# Fitting a minibinder to indolepyruvate oxidoreductase subunit beta

This site on indolepyruvate oxidoreductase subunit beta, from the Terrabacteria group, mixes backbone amides, charges and nonpolar side chains. A binder must cover this surface while compensating polar groups for the water they lose. All structures and outcomes here are computed, and none has been measured.

Target sequence: MKSDVTETGDNAEDTVNVLMAGVGGQGIITASAVLAQAALEAGYDVKKSEIHGMSQRGGSVESHVRLRRGRVHSPIIPWGRADLTVGLEMLEALRSAHWVRPGGTMLVDDRKIHPSTIASGAFEYPQDCLERLAKHDFELIVVNAFTIAVELGEYRAANTVMLGAMSQLLPIPAEAWQSAMRRIIKHQRLQVNLEAFAAGQEQVYSCQNR

Starting minibinder, 68 residues: GNWTVHLLMSINSKGDMIYDVRIEVEPSDDLDELIAMVIQIHEDDDFDVEHVSSYVKGTNFFIKLRAT

Predicted starting complex, target first:
């Protein structure tokens, strides 16, 4: 599919590969659109593609966002080349672990959204997702984004808390993120999402100075 | 059904988000239901969505959407 026509810079160090993973209804489309717009406003070339599984209630969603100062030639992240993978739900984060490049970063919301039917099986299933993630050869950063969003009065803003955390890990200035949110998020919900973003920034601030 | 929906997004010069959607389909799939589902995915994220066009080619159903 992307064999010998793969751009010379597929594995180029100047391309930043961000994968966002979760389940339907978590606002991944909004979050990845904000990321793409922010990157564009910061002067990057950007391509975004998404894959939605099965059913809207519980289907897996992954979004590939690639940004580069030059040109991004392919919208799909090469296997195992994500610089940052953002999991909006712990099981989806675990399922996405193989996308993270050696030495890359996984940012995960400590959240269980799945599945009314899982309680009947190996009920300990969600208990070791973070332990398994921590054993990978990548940096794991855990945020309680859903909890923060609920405390702010808008649980649907958990994705924006995660955008705030992401902003500390990506080379996109704060002004671009805020401009992108103003452009994409409907006015009625903008203020609480700006607050969610700021709360997310506070969760990861010290890691940005690495 | 059992679908995997692939979306490629671009942003045009006016700032509109243009989604080129591809779904692998079976002969029994209801294409209008698939269009509604993809629109709903975006509307659930608070986007206003316009169905621009769609067509079948081989085992793939292609949908073009404009989201704002």
């Amino acid at each position: 599919m992307k064999s010998d026509v793969t751009e010379t810079g597929d594995n180029a160090e100047d391309t930043v590969n961000v994968l966002m993973a979760g389940v339907g209804g978590q606002g991944i489309i909004t979050a990845s659109a904000v990321l793409a717009q922010a990157a564009l406003e910061a002067g990057y070339d950007v391509k975004k593609s998404e894959i939605h599984g099965m059913s809207q209630r519980g289907g897996s969603v992954e979004s590939h966002v690639r940004l580069r100062r030059g040109r991004v030639h392919s919208p799909i992240i090469p296997w195992g080349r994500a610089d940052l993978t953002v999991g909006l739900e712990m099981l989806e984060a675990l399922r996405s672990a193989h996308w993270v490049r050696p030495g890359g970063t996984m940012l995960v919301d400590d959240r269980k959204i799945h599945p009314s039917t899982i309680a009947s099986g190996a009920f300990e299933y969600p208990q070791d997702c973070l332990e398994r993630l921590a054993k990978h050869d990548f940096e794991l950063i855990v945020v309680n984004a859903f909890t923060i969003a609920v405390e702010l009065g808008e649980y649907r803003a958990a994705n924006t808390v995660m955008l705030g955390a992401m902003s500390q890990l990506l080379p996109i200035p704060a002004e671009a993120w805020q401009s992108a949110m103003r452009r994409i998020i409907k006015h009625q919900r903008l203020q609480v999402n700006l607050e969610a973003f700021a709360a997310g920034q506070e969760q990861v601030y010290s890691c940005q100075n690495r | 059904g059992n679908w995997t929906v692939h979306l490629l997004m671009s942003i045009n010069s006016k700032g509109d988000m243009i989604y080129d959607v591809r779904i692998e389909v079976e002969p029994s799939d209801d294409l209008d239901e698939l269009i509604a589902m993809v629109i709903q995915i975006h509307e659930d994220d608070d986007f206003d969505v316009e169905h621009v066009s769609s067509y079948v080619k081989g085992t793939n159903f292609f949908i073009k959407l404009r989201a704002t």

Each variant carries a mutation in the binder and is compared with the baseline, the best design so far.

## The first strand and the helix

Problem: Binder Ile41, in the helix, rests against target Ile29 and His52. If we introduce I41V, does predicted binding go down?

Solution: No, it holds steady, and the baseline stays. Valine loses target Ile29 but keeps His52, which apparently suffices.

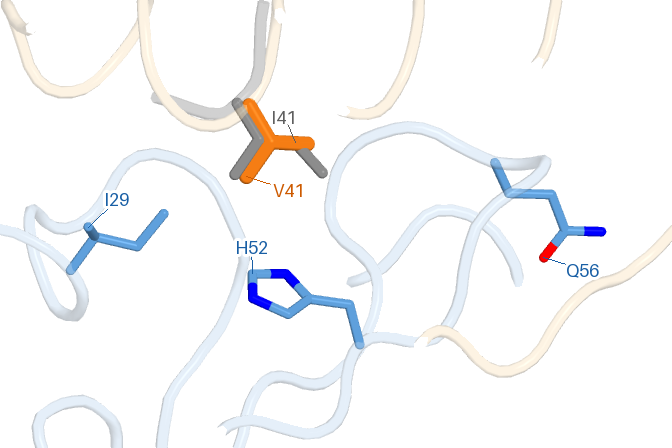
I41V, with the old side chain gray, the new one orange, and target Ile29, His52 and Gln56 blue. The close-ups each come from a single predicted structure, whose polar contacts are dashed; the discussion ignores those that don't recur across predictions.

Problem: Binder Met9, in the first strand, lies against target Lys48, and their backbones hydrogen-bond. Is binding expected to be better or worse after M9Y?

Solution: Neither, it should be similar. Tyrosine adds target Ala36, but binder Asp45 loses hydrogen bonds to target Thr30. Gains and losses may cancel.

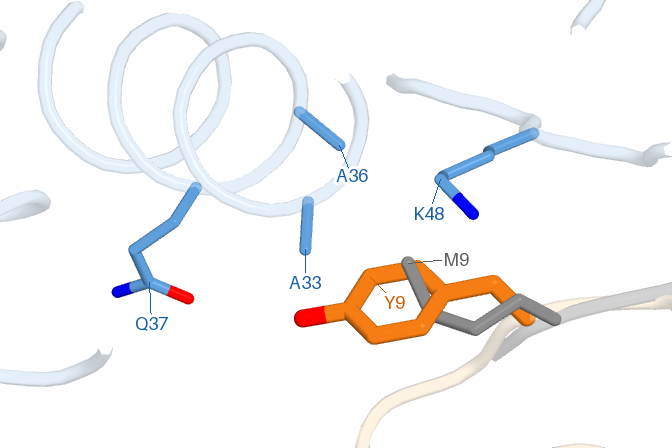
M9Y with target Ala33, Ala36, Gln37 and Lys48.

Problem: Binder Val5 pairs its strand backbone with target His52. Does V5T improve predicted affinity?

Solution: No, it drops. Threonine keeps the pairing and touches target Met54, while binder Ile41 loses target Ile29. A hydroxyl may be costly in these partly nonpolar surroundings.

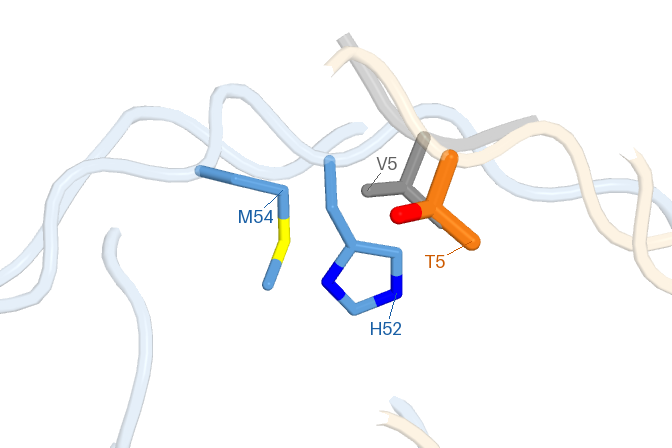
V5T with target His52 and Met54.

Problem: Binder Ile41 contacts target Ile29 and His52. Is I41A predicted to bind better, worse or the same as the baseline?

Solution: Worse. Alanine only grazes target Ile29 and Met54, although binder Val38 now reaches the latter. Unlike valine, alanine seems too short to support target His52.

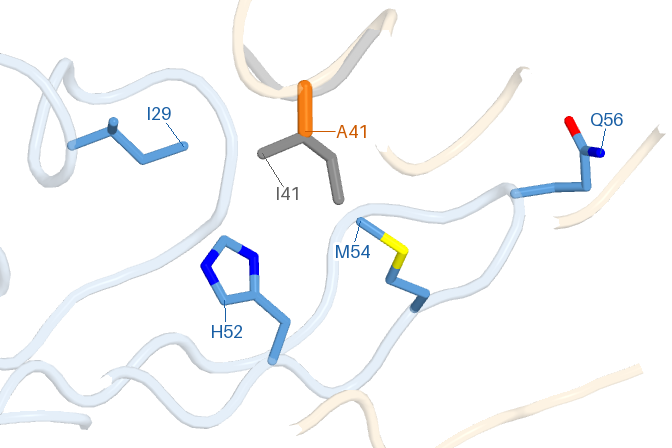
I41A with target Ile29, His52, Met54 and Gln56.

Problem: Binder Gln40, in the helix, has no consistent target contact. Can Q40N be regarded as beneficial for modelled binding?

Solution: No, it is highly detrimental. The complex cannot be placed reliably, so contacts offer no explanation. Asparagine's lower helix propensity may contribute.

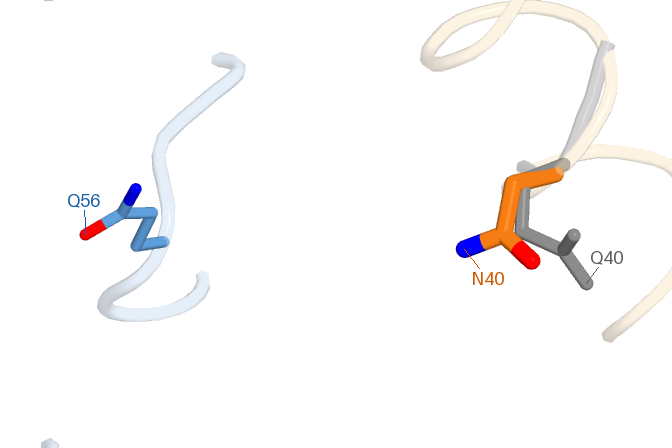
Q40N with target Gln56.

Problem: Binder Leu7 pairs its strand backbone with target Glu50 and touches both Glu50 and His52. Would L7W give a stronger or weaker predicted binder?

Solution: Weaker. The binding geometry becomes uncertain, perhaps because the bulky indole does not fit.

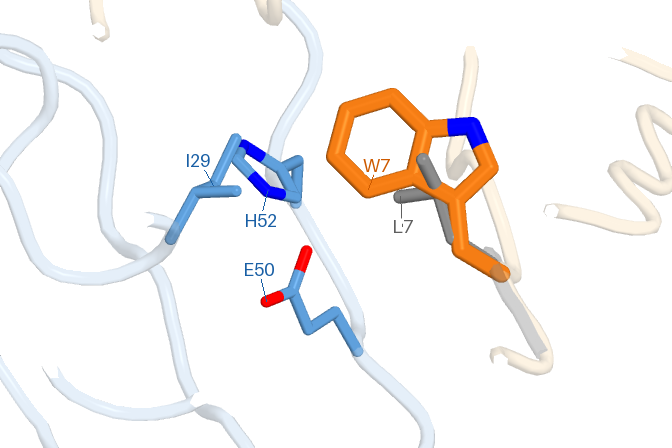
L7W with target Ile29, Glu50 and His52.

Problem: Binder Asp44, late in the helix, has no regular target partner. If we introduce D44Y, does computed binding go down?

Solution: Yes, it drops. No dependable arrangement of the complex emerges, leaving the cause unclear.

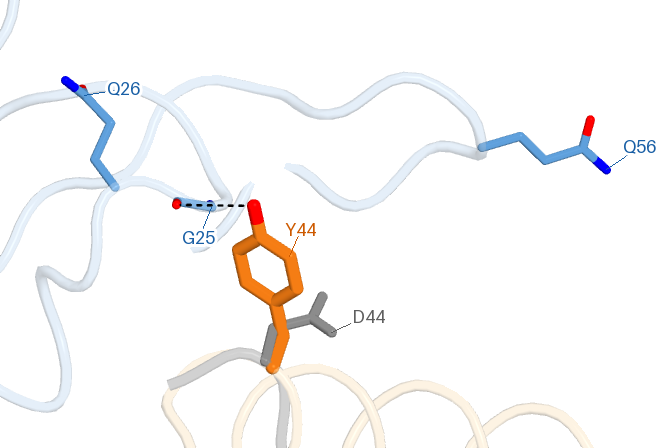
D44Y with target Gly25, Gln26 and Gln56.

## The strand pairing and surrounding positions

Problem: Binder Met9 meets target Lys48 through packing and backbone pairing. Is binding expected to be better or worse after M9W?

Solution: Far better, and M9W enters the baseline. Tryptophan keeps those contacts and adds target Ala36 and Leu40, taking the latter over from binder Ile11. Its larger ring probably spans the gap between the target's strand and helix more fully than methionine or tyrosine can.

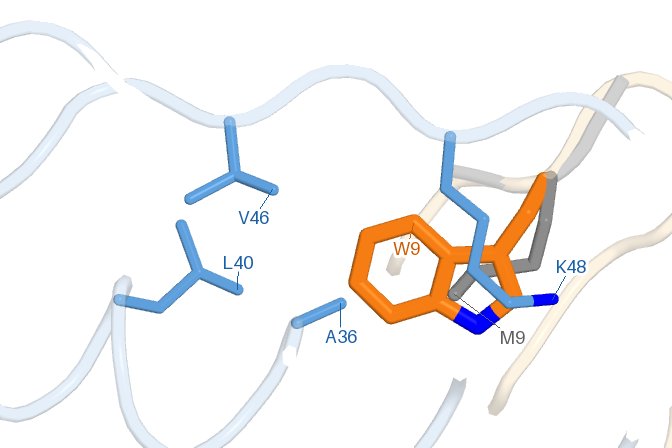
M9W with target Ala36, Leu40, Val46 and Lys48.

Problem: In this baseline, binder loop residue Asp46 forms a salt bridge with target Arg189. Does D46G improve predicted affinity?

Solution: No, it drops. Glycine loses the bridge and merely brushes target Lys186, while binder Ile41 leaves target His52. Removing the side chain may loosen the loop and the adjoining helix.

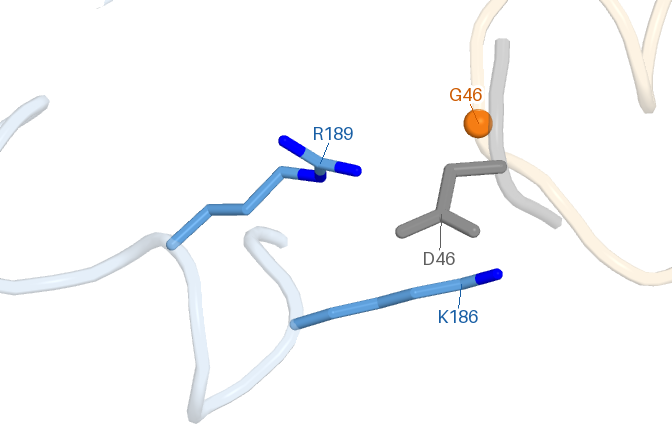
D46G with target Lys186 and Arg189.

Problem: Binder Trp3, in the loop before the first strand, shares a backbone hydrogen bond with target Met54. Is W3Y predicted to bind better, worse or the same?

Solution: Better, so the baseline becomes W3Y/M9W. The backbone bond persists. Elsewhere, binder Met17 gains target Ile184, and binder Asp45 shifts hydrogen bonds from target Thr30 to Gly25 and Gly27. With local contacts unchanged, the benefit may be indirect.

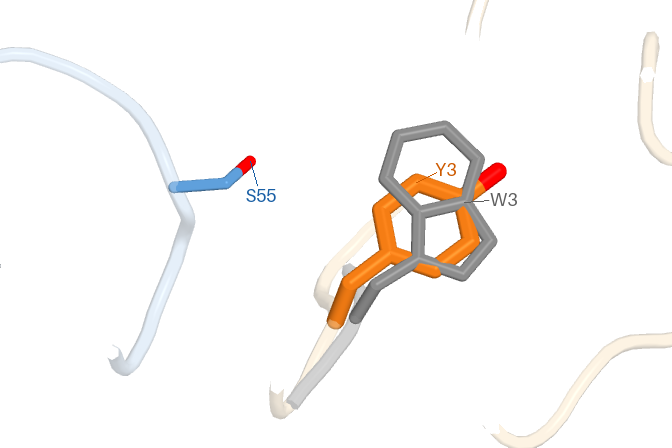
W3Y with target Ser55.

Problem: Binder Met37, in the helix, makes no lasting target contact. Can M37E be regarded as beneficial for modelled binding?

Solution: No, it is detrimental, even though binder Glu37 and Tyr3 now both lean on target Met54. Placing a carboxylate against a nonpolar side chain probably costs more in lost hydration than the packing returns.

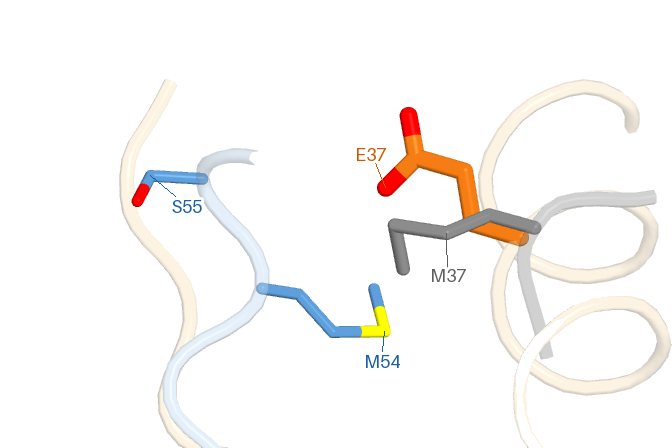
M37E with target Met54 and Ser55.

Problem: Binder Leu7 lies against target Glu50 and His52. Would L7M give a stronger or weaker predicted binder?

Solution: Neither; it is comparable, and leucine stays. Methionine keeps the backbone pairing and trades target His52 for Ile29. Its flexible chain seems easier to accommodate than tryptophan.

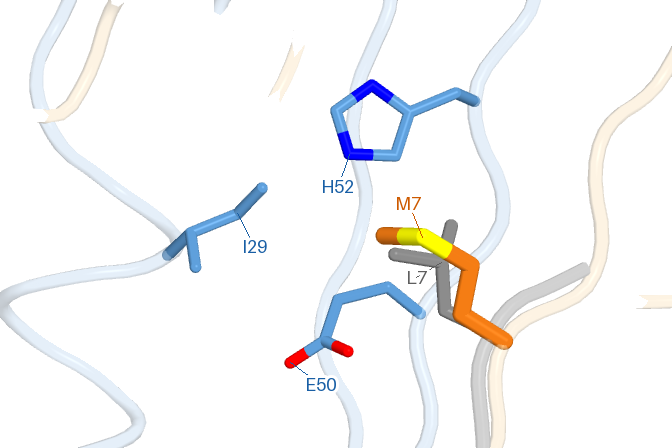
L7M with target Ile29, Glu50 and His52.

## The glycine-rich loop and the wider interface

Problem: Binder Asp45, at the helix end, hydrogen-bonds to the backbone of target Gly25, Gly27, Ile28 and Ile29. If we introduce D45N, does predicted binding go down?

Solution: Yes, it drops sharply. Asparagine keeps most contacts but loses target Gly25. Charge is the likely reason: backbone NH groups where the target's loop enters a helix should suit a carboxylate much better than a neutral amide.

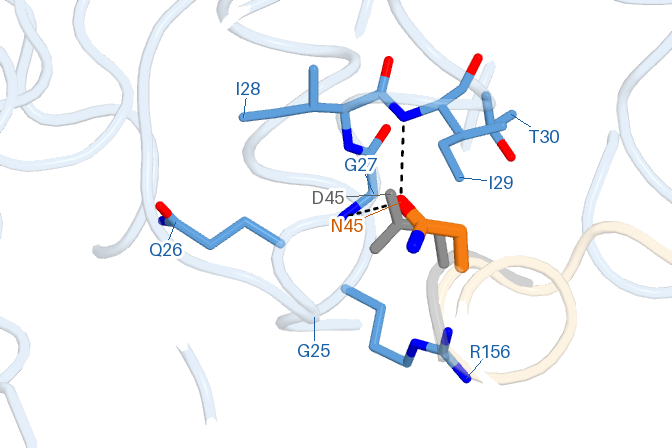
D45N with target Gly25 through Thr30 and Arg156.

Problem: Binder Leu8, in the first strand, touches target Pro75. Is binding expected to be better or worse after L8F?

Solution: Neither, it should be similar. Phenylalanine adds target Ser49, while binder Tyr19 loses its hydrogen bond to target Lys48, possibly an even trade. Leucine stays.

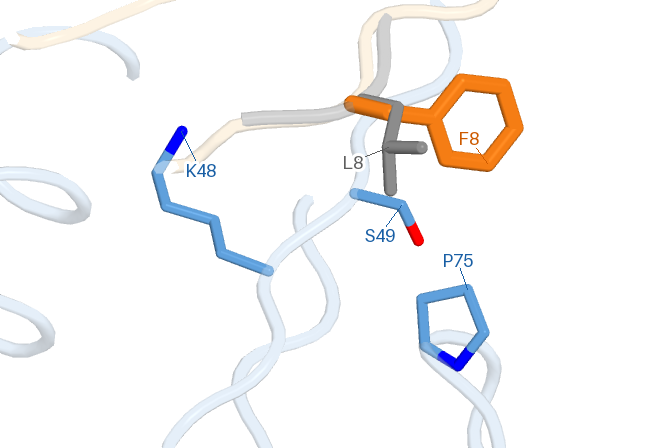
L8F with target Lys48, Ser49 and Pro75.

Problem: Binder His42, in the helix, sits against target Ile29. Does H42F improve predicted affinity?

Solution: Yes, it improves, and H42F joins the baseline. Phenylalanine keeps the same partner, and its nonpolar ring probably suits isoleucine better. Binder Trp9, Asp45 and Phe47 also gain packing with target Val46, Gly25 and Ala33, respectively.

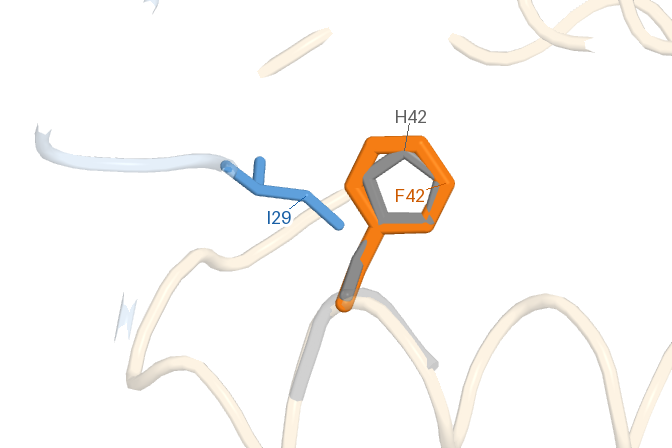
H42F with target Ile29.

Problem: Binder Asp45 now hydrogen-bonds along the target backbone from Gly25 through Ile29. Is D45Y predicted to bind better, worse or the same?

Solution: Far worse. Tyrosine lies against the target's loop and Arg156, but of those hydrogen bonds only the one to Gly25 survives. Binder Asp46 also loses its salt bridge to target Lys186. As with asparagine, the missing charge probably matters, here compounded by bulk.

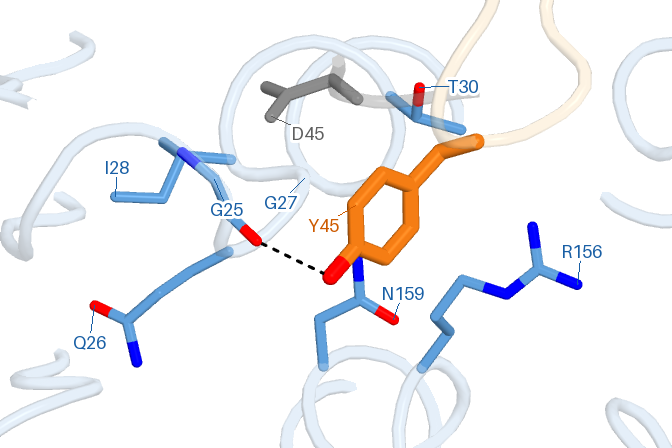
D45Y with target Gly25, Gln26, Gly27 and Arg156.

Problem: Binder Asp46 now forms salt bridges with target Lys186 and Arg189. Can D46L be regarded as beneficial for modelled binding?

Solution: No, it is inconsequential, and aspartate stays. Leucine gives up the bridges and rests against target Arg156 and Arg189. Together with the glycine variant, this suggests that having a side chain matters more here than having a charge.

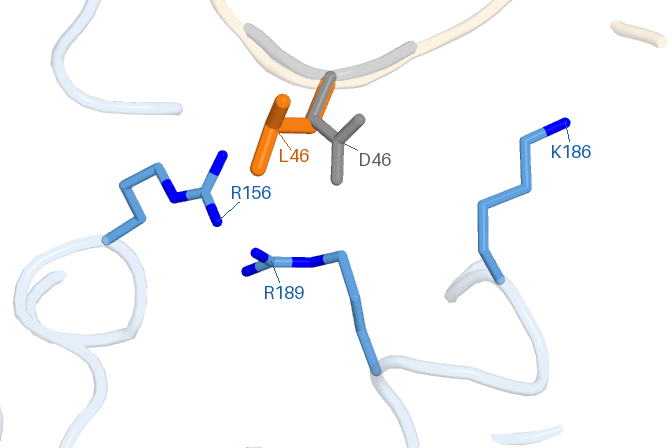
D46L with target Arg156, Lys186 and Arg189.

## The whole interface

The best design is W3Y/M9W/H42F. It is predicted to bind far better than the start, with a confidently modelled interface.

Final sequence: GNYTVHLLWSINSKGDMIYDVRIEVEPSDDLDELIAMVIQIFEDDDFDVEHVSSYVKGTNFFIKLRAT

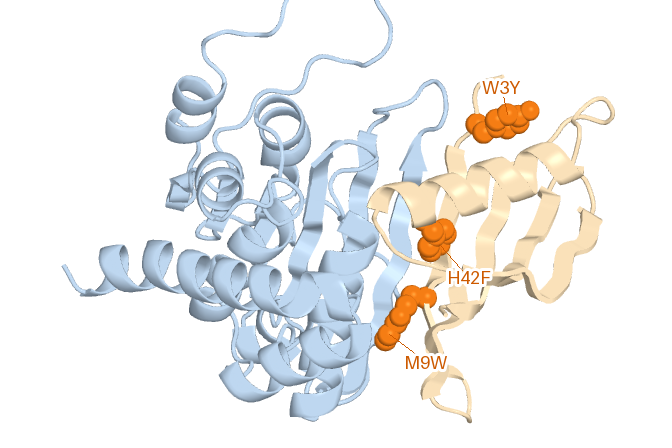
The final complex, with the target pale blue, the binder pale orange and the W3Y/M9W/H42F side chains as orange spheres.

The predictions favor a binder whose backbone at positions 3, 5, 7 and 9 pairs with target Met54, His52, Glu50 and Lys48. Along this stretch, tryptophan at 9 brings the largest gain, reaching target Ala36 and Leu40. Tyrosine is preferred to tryptophan at 3 and valine to threonine at 5. Position 7 accepts leucine or methionine, and 8 leucine or phenylalanine.

On the binder's helix, they favor aspartate at 45 against the target's glycine-rich loop, phenylalanine at 42 against target Ile29, and isoleucine or valine at 41. Loop position 46 accepts aspartate or leucine.

Above all, the predictions argue against giving up the binder's carboxylate at 45 or placing asparagine at 40. They also disfavor tryptophan at 7, glutamate at 37, alanine at 41, tyrosine at 44 and glycine at 46, so even positions with no consistent target contact call for care.